Swapping residues in a minibinder against a DUF4595 protein

The target is a DUF4595 domain-containing protein from Flavobacteriaceae.

Target sequence: MTNFFILSSLILVSCNNSLDVSSLISKDLYLSELKGNVKKCEISETHYNNGNTFTISEVISFNEEGHIVSKIRKSSLESSEHNYQNHYSNKLRDSTSIFDSNNKIIQKYIYSYGVDNKLVSILNIDYENQLTDSIKMKYFDNSISLISPRMNKEMSFDNESSLIMVKNKINNQSVSLIYSEDKSKSEKETNGFKEINSYTYDGNVNWIKKETKFNVKTDNKIEYNRNIQYY

Starting binder: MNEEIIDKILFRASDFLDIFQDGYGILDFYKIKKAIYEFVKSQKSDFSFEELKEYIDKLMKEYKNKPDALQILFFIKVFLEDSKPEDIF

Modelled complex:
């Protein structure tokens, strides 16, 4: 659901002394909710809305360092797909290129780093080679601020580096994220609207099924299935 | 339906998506947001929530080859099904 390439670049460069994600697992693996030496993760997301369904499929390929090398995304409503390719220089992601089924570039992200290899900006370039967004980051003890012409948000983390709040500073709305102790459930909430997630794990403590429901009176849900291949 | 009410609903849906998405699907979101605003502007003042939901379904058919757009449209539709004009404003 989320574009993890940009988010993983942002979150993994936390400047807080209590945030030590880089010492335990790959940042891409962490944000993909994966542990261990994952080589490939095939994900299907089936969205249900009032009797209608569609499935979004992803195949994510990792290198042995746990960095995403490529990703393929497609919908069940069409045979076309988007191919994401990451480029790395000195072990830092410097760009992501997104291609359509005809291998035509349709979008590109360019990543810039400051001192201590902290990500300081992301440029978003569309298919007409037009700059459509420029996102800047600021780092605080337990949070990261993202600022662009379209966005001003702050992401807050707990002492275990889990995301617990996202605040939109333009309108002062916030989303709270809560995890159960055994990680079998999580919730996101804003203004009484809830996304409720339930997880089923494999023997490697990676979830292979996830169900998202909402607290509204609808048949809306999302069912996730993952097939994980290890090195 | 009053255009100001629709704008408030769309702004709330937009904020929801910006918070839940990583913000880097922004190009598709911006195009979808613009399309919805232009559709609402082209309607008469008695435009209903049901007509908006039908337009969202039309956009999902138009964006069937763009997974990120489909996800965005799905969440907008879920949010709209939770919202009623009288409950929001």
């Amino acid at each position: 659901m989320t574009n993890f390439f940009i988010l993983s670049s942002l979150i993994l460069v936390s400047c807080n002394n209590s945030l030590d994600v880089s010492s335990l697992i790959s940042k891409d693996l962490y944000l993909s909710e994966l542990k261990g030496n994952v080589k490939k993760c095939e994900i299907s997301e089936t969205h249900y809305n009032n009797g209608n369904t569609f499935t979004i499929s992803e195949v994510i390929s990792f290198n042995e360092e746990g960095h995403i090398v490529s990703k393929i995304r497609k919908s069940s409503l069409e045979s076309s797909e988007h191919n994401y390719q990451n480029h790395y220089s000195n072990k830092l992601r410097d760009s992501t290129s997104i291609f359509d089924s005809n291998n035509k570039i349709i979008q590109k992200y360019i990543y810039s780093y400051g001192v201590d290899n902290k990500l300081v900006s992301i440029l978003n370039i569309d298919y007409e080679n037009q700059l459509t967004d420029s996102i800047k980051m600021k780092y605080f003890d337990n949070s990261i601020s993202l600022i662009s012409p379209r966005m001003n948000k702050e992401m807050s983390f707990d002492n275990e580096s889990s995301l617990i709040m996202v605040k939109n500073k333009i309108n002062n709305q916030s989303v709270s994220l809560i995890y159960s102790e055994d990680k079998s459930k999580s919730e996101k909430e804003t203004n009484g609207f809830k996304e409720i997630n339930s997880y089923t794990y494999d023997g490697n403590v990676n979830w292979i099924k996830k169900e998202t429901k909402f607290n509204v009176k609808t048949d809306n849900k999302i069912e996730y299935n993952r097939n994980i291949q290890y090195y | 339906m009053n255009e100001e009410i629709i704008d408030k609903i769309l702004f709330r849906a937009s904020d929801f998506l910006d918070i839940f998405q990583d913000g880097y699907g922004i190009l598709d979101f911006y195009k979808i947001k613009k399309a919805i605003y232009e559709f609402v502007k082209s309607q008469k003042s008695d435009f209903s929530f049901e007509e908006l939901k039908e337009y969202i379904d039309k956009l999902m058919k138009e964006y069937k080859n763009k997974p990120d757009a489909l996800q965005i449209l799905f969440f907008i539709k879920v949010f709209l099904e939770d919202s009623k004009p009288e409950d929001i404003f």

Every structure here is computed, and every statement about binding is inferred from those models rather than measured.

The first mutant is Gly23→Arg, in a binder loop where the glycine makes no lasting contact with the target. It ranks far worse than the starting design, and the model cannot place it with confidence. No lost contact explains this; perhaps the loop needs glycine's flexibility or has no room for arginine.

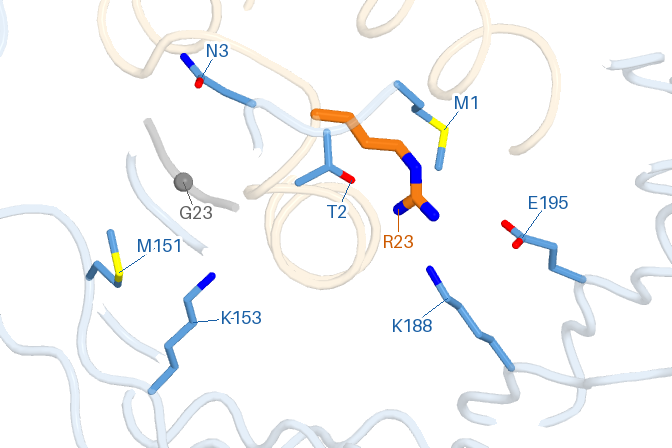
Gly23→Arg overlaid on the earlier pose near target Met151, Lys153 and Lys188, with the old side chain gray, the new one orange and target residues blue. Here and below, any dashes link polar atoms that lie close in one sampled model; the discussion ignores those that don't recur across predictions.

Ser14→Ala/Ile19→Phe changes a first-helix residue and a loop residue, neither in steady touch with the target. The ranking is essentially unchanged, so the starting binder remains the working design. The new side chains make no regular contact either. Elsewhere, binder Asp18 gains a salt bridge to target Lys153, while binder Glu81 loses its hydrogen bond to target Asn49.

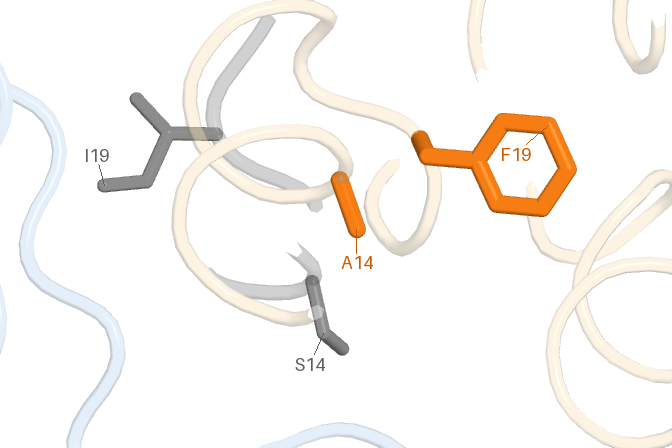
Ser14→Ala/Ile19→Phe, with the old binder overlaid on the new pose and no target residue near enough to draw.

In Phe16→Ile/Lys64→Leu, the first-helix phenylalanine lies against target Thr190 and Phe193. The loop lysine leans on target Leu77, forms a salt bridge with Glu78 and has a backbone hydrogen bond to Ser75. Predicted binding is much weaker, with no reliable placement. Losing the ring or the charge could be responsible.

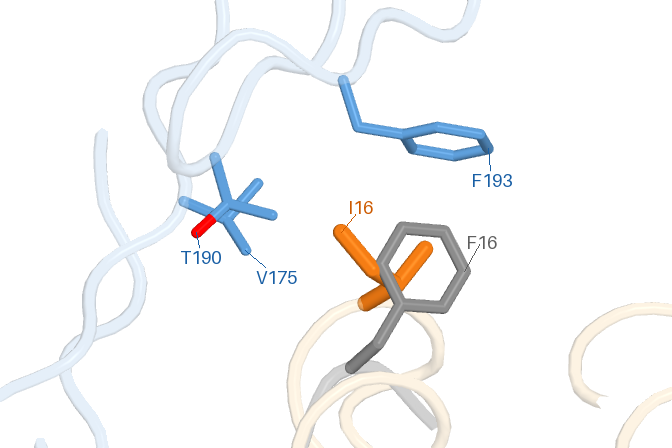
Phe16→Ile overlaid on the earlier pose beside target Val175, Thr190 and Phe193.

Lys64→Glu/Phe74→Val alters the same lysine along with a fourth-helix ring nestled among target His47, Asn49, Phe54, Phe214 and Ile222. This mutant ranks far worse and has no dependable pose. Valine probably underfills that pocket, and glutamate may be repelled by target Glu78, but the effects cannot be separated.

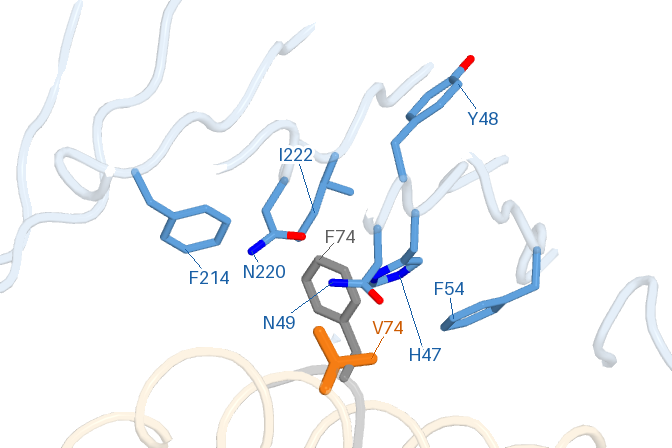
Phe74→Val overlaid on the earlier pose among target His47, Phe54, Phe214 and Ile222.

Next comes Phe11→Glu/Tyr24→Phe. Phe11, on the first helix, has no consistent partner, and loop residue Tyr24 only grazes target Asn3, Gln107, Tyr109 and Asn124. The pair ranks better and becomes the working design. Glu11 rests against target Asn171, while Phe24 just brushes Tyr109. Trading an idle hydrophobic ring for a polar group near an asparagine may help, though either swap could carry the gain.

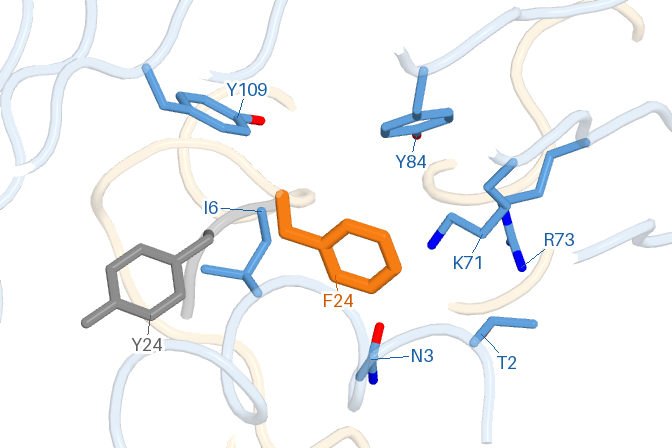
Tyr24→Phe with target Asn3, Tyr84 and Tyr109 nearby.

Leu17→Val/Phe75→Pro replaces a loop leucine with no regular target contact and a fourth-helix ring that sits on target Phe214 and Ile222. Predicted binding is far weaker, and the binder's position becomes uncertain. Proline is the natural suspect, since it removes the ring and disrupts helical hydrogen bonding, but the valine may contribute.

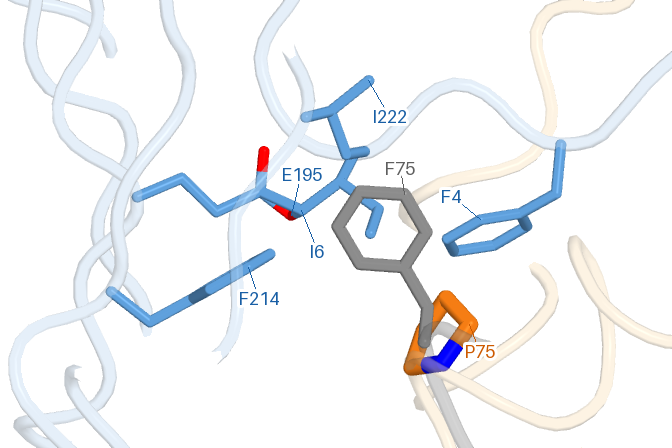
Phe75→Pro beside target Phe214 and Ile222.

Arg12→Ala shortens a first-helix side chain that only skims target Phe193. It ranks better and is carried forward. Ala12 lightly touches target Gln173, Thr190 and Phe193, and the binder shifts. Its Ile9 now meets target Phe193 as its Phe16 and Val78 leave that ring, and its Phe74 reaches target Tyr48. A small, helix-friendly residue probably lets this face settle more comfortably.

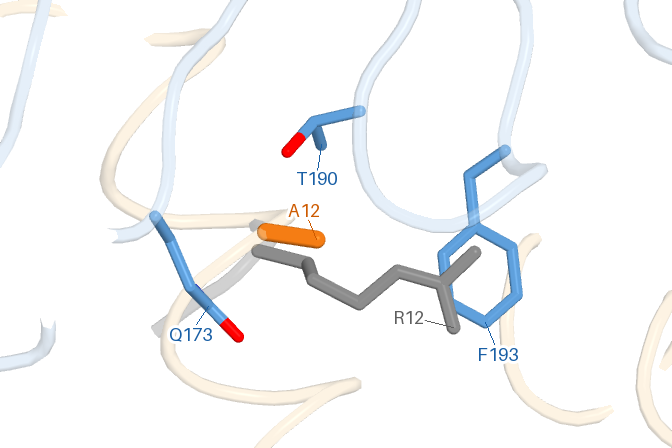
Arg12→Ala facing target Gln173, Thr190 and Phe193.

Gln21→Ala/Lys64→Tyr involves two loop residues. Gln21 faintly contacts target Tyr109, while Lys64 now rests on target Leu77 and Glu78, keeping its backbone bond to Ser75. The mutant falls far below the working design and cannot be confidently placed. A rigid ring may fit poorly where the flexible lysine lay, although the glutamine's loss could also matter.

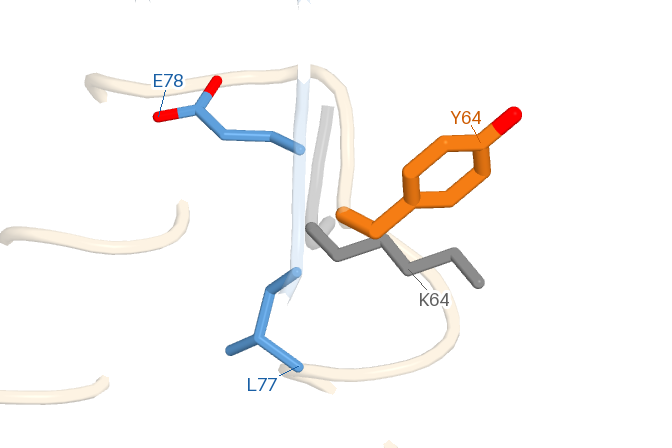
Lys64→Tyr next to target Leu77 and Glu78.

Lys53→Arg/Lys64→Glu combines a swap in the third helix, where Lys53 just reaches target Asn50, with charge reversal at the lysine beside target Leu77 and Glu78. The ranking is again much worse, with no trustworthy pose. Since the arginine preserves charge, placing an acid near target Glu78 seems the likelier problem.

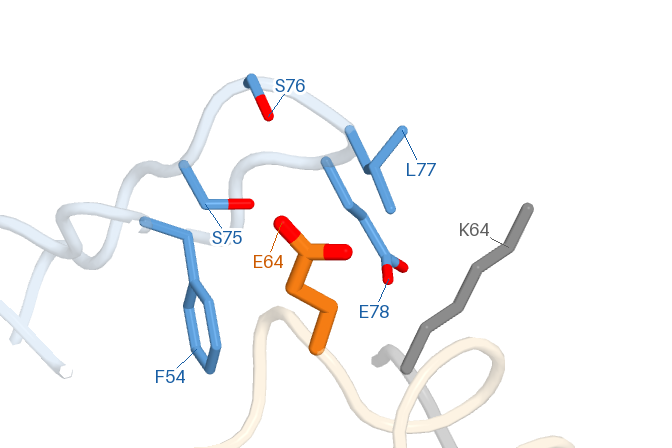
Lys64→Glu near target Ser75, Leu77 and Glu78.

For Phe16→Val/Ile26→Val, the phenylalanine now spreads over target Val175, Lys188, Glu189, Thr190 and Glu195, with a backbone hydrogen bond to Lys188. Ile26, on the second helix, touches target Asp133. Predicted binding is much weaker, and no convincing complex emerges. Both swaps remove bulk, and short, branched valine may be unable to span the surface Phe16 covers.

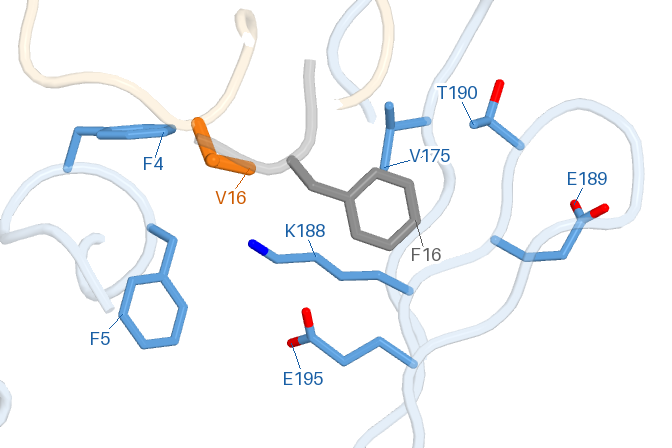
Phe16→Val overlaid on the earlier pose by target Val175, Lys188, Thr190 and Glu195.

Asp15→Asn neutralizes a first-helix residue that forms a salt bridge with target Lys153 and lies on Val175. It ranks about the same and is not kept. Asn15 stays on Val175 and hydrogen-bonds to target Gln173, while binder Phe16 trades its backbone bond to target Lys188 for contact with Phe193 and Lys194. The salt bridge appears replaceable.

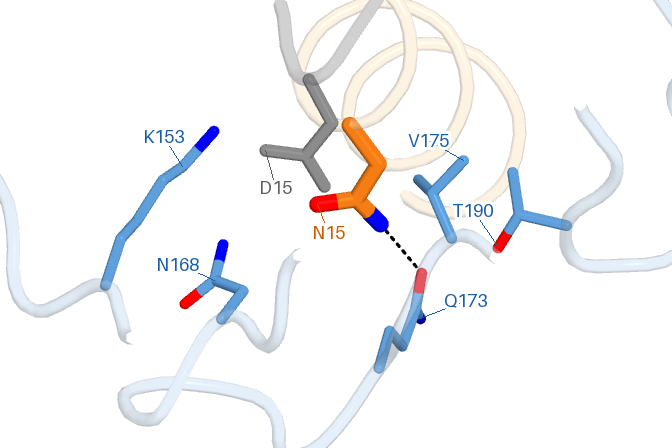
Asp15→Asn among target Lys153, Gln173 and Val175.

Leu17→Val/Glu81→Leu pairs the noncontacting loop leucine with a fourth-helix glutamate that hydrogen-bonds to target Asn49, Asn50 and Asn220. The result ranks far worse. Neither new residue holds a contact, and the binder moves, bringing its Phe24 onto target Leu123, Asn124 and Asp133 while its first helix loses contacts. Leucine cannot hydrogen-bond to those asparagines through its side chain, a plausible cause, though Val17 has now appeared in two poor mutants.

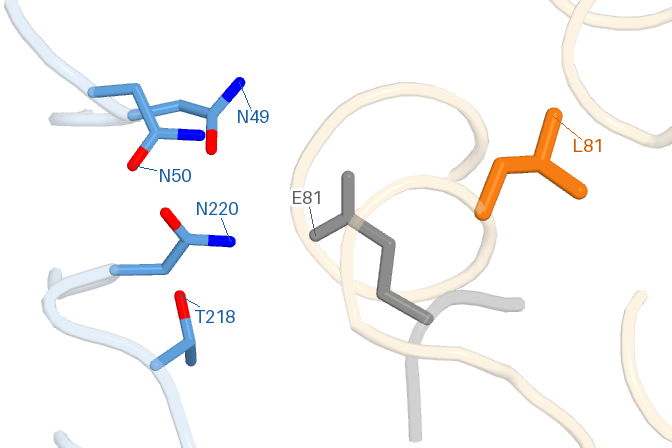
Glu81→Leu beside target Asn49, Asn50 and Asn220.

Asn65→Ser changes a loop residue that touches target Glu78 and hydrogen-bonds through its backbone to His82. Predicted binding holds about level, and the working design stands. Serine keeps both interactions, as one might expect when the bond belongs to the main chain.

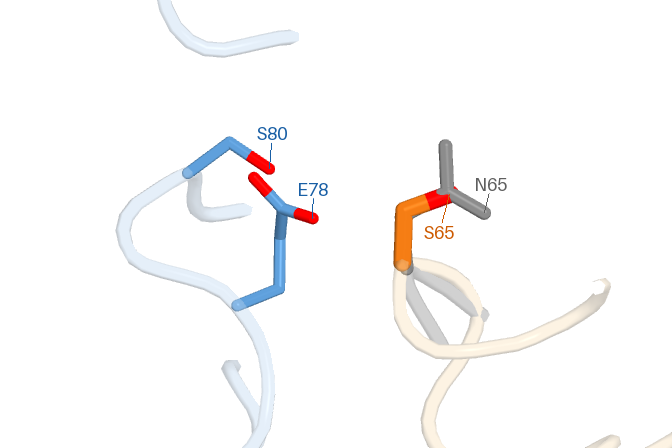
Asn65→Ser near target Glu78 and Ser80.

Lys77→Glu reverses the charge of a fourth-helix residue that lies along target Asn49 and hydrogen-bonds to it. This single swap ranks far worse. Glu77 still bonds to Asn49 but no longer rests against it, and the pose shifts, separating binder Ile9, Asp15 and Met60 from target Phe193, Val175 and Phe54, respectively, despite some new contacts. Lysine's long chain may matter, as may its charge a helical turn from binder Glu81.

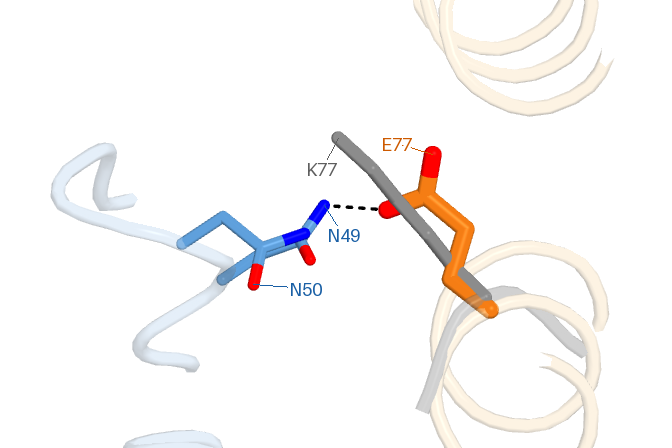
Lys77→Glu facing target Asn49 and Asn50.

In Glu11→Ala/Phe20→Met, the glutamate now hydrogen-bonds to target Asn168, and the loop phenylalanine sits on target Ile135. Predicted binding is weaker. Ala11 merely brushes target Asn171 and Gln173, Met20 contacts target Leu146 instead, and binder Ile9 leaves target Phe193. Either the missing hydrogen bond or the missing ring could account for the drop.

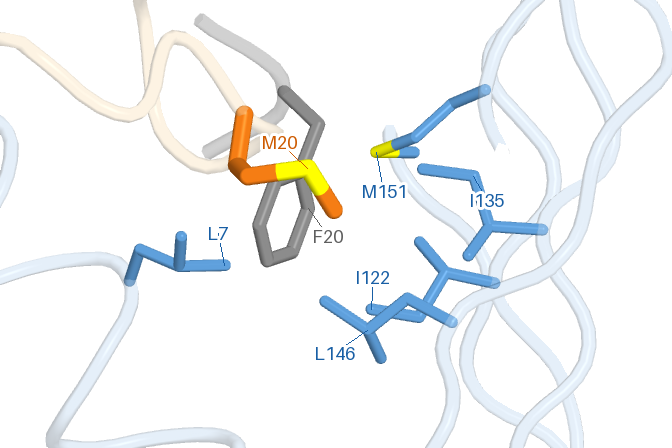
Phe20→Met near target Ile135, Leu146 and Met151.

Tyr30→Phe removes the hydroxyl from a second-helix residue that lies against target Arg150 and hydrogen-bonds to its backbone. The mutant ranks far worse, and its placement is uncertain. With the ring retained, that hydrogen bond is the likely missing anchor.

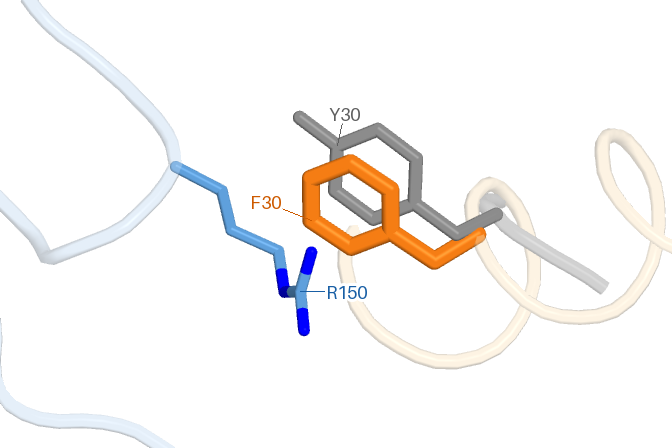
Tyr30→Phe beside target Arg150.

Phe16→Met/Ser83→Thr changes the ring lying across target Val175, Lys188 to Thr190 and Glu195, plus a loop serine at the edge of target Phe193. Predicted binding is stronger, and this becomes the working design. Met16 keeps the backbone bond to Lys188 and most of the packing, exchanging Val175 for target Lys194, while Thr83 remains peripheral. A long, unbranched chain may follow this surface better than isoleucine or valine, though none was tried alone.

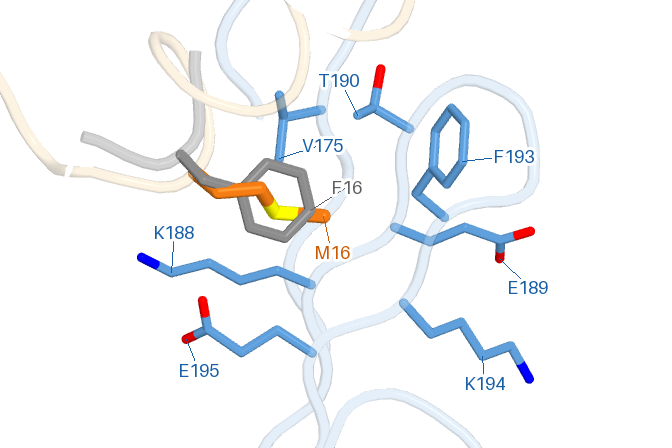
Phe16→Met against target Lys188, Glu189, Thr190, Lys194 and Glu195.

Phe74→His/Phe75→Val replaces neighboring fourth-helix rings. Both touch target Phe214 and Ile222, and Phe74 also meets His47, Tyr48, Asn49 and Phe54. The mutant ranks worse and is set aside. His74 hydrogen-bonds to target His47 and the Tyr48 backbone and stays on Phe54 and Ile222, but loses Phe214 and Asn49; Val75 retains only Phe214. The new polar bonds apparently do not repay the lost hydrophobic coverage.

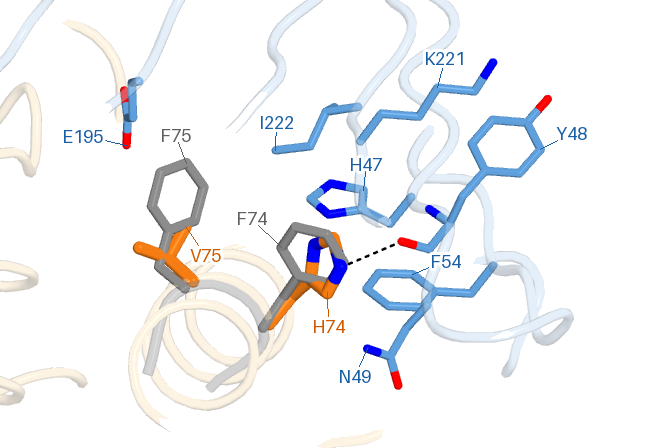
Phe74→His/Phe75→Val among target His47, Tyr48, Phe54 and Ile222.

The best design overall carries Phe11→Glu/Arg12→Ala/Phe16→Met/Tyr24→Phe/Ser83→Thr. It ranks far better than the start, and its interface is modelled with confidence.

Final binder: MNEEIIDKILEAASDMLDIFQDGFGILDFYKIKKAIYEFVKSQKSDFSFEELKEYIDKLMKEYKNKPDALQILFFIKVFLEDTKPEDIF

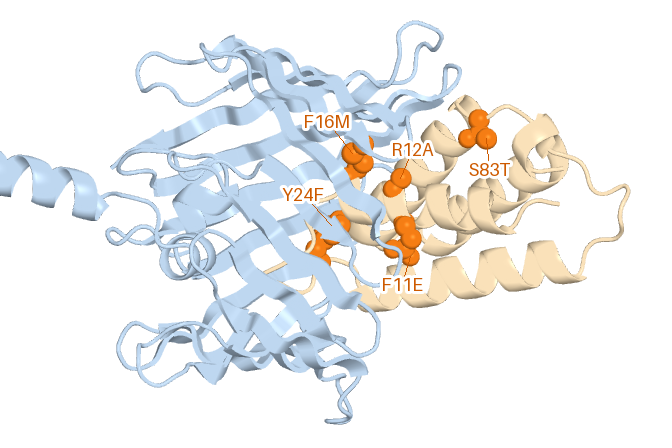
The whole final complex, target pale blue and binder pale orange, with side chains that differ from the start as orange spheres.

The predictions favor large aromatic residues at binder positions 74 and 75, covering the target patch of Phe54, Phe214 and Ile222. Beside it, the target's asparagines suit binder Lys77 and Glu81, and target Arg150 calls for Tyr30 with its hydroxyl. On the binder's first helix, the models prefer a small residue at 12 near target Phe193 and, less certainly, glutamate at 11 by target Asn168 and methionine at 16 along target Lys188 and Thr190. Binder positions 15 and 65 tolerate similar polar side chains.

The predictions argue against arginine at binder position 23, glutamate at 77 and phenylalanine at 30. From paired swaps only, they also discourage replacing binder Lys64, putting β-branched residues at 16 or 17, shrinking the rings at 74 and 75, and putting leucine at 81.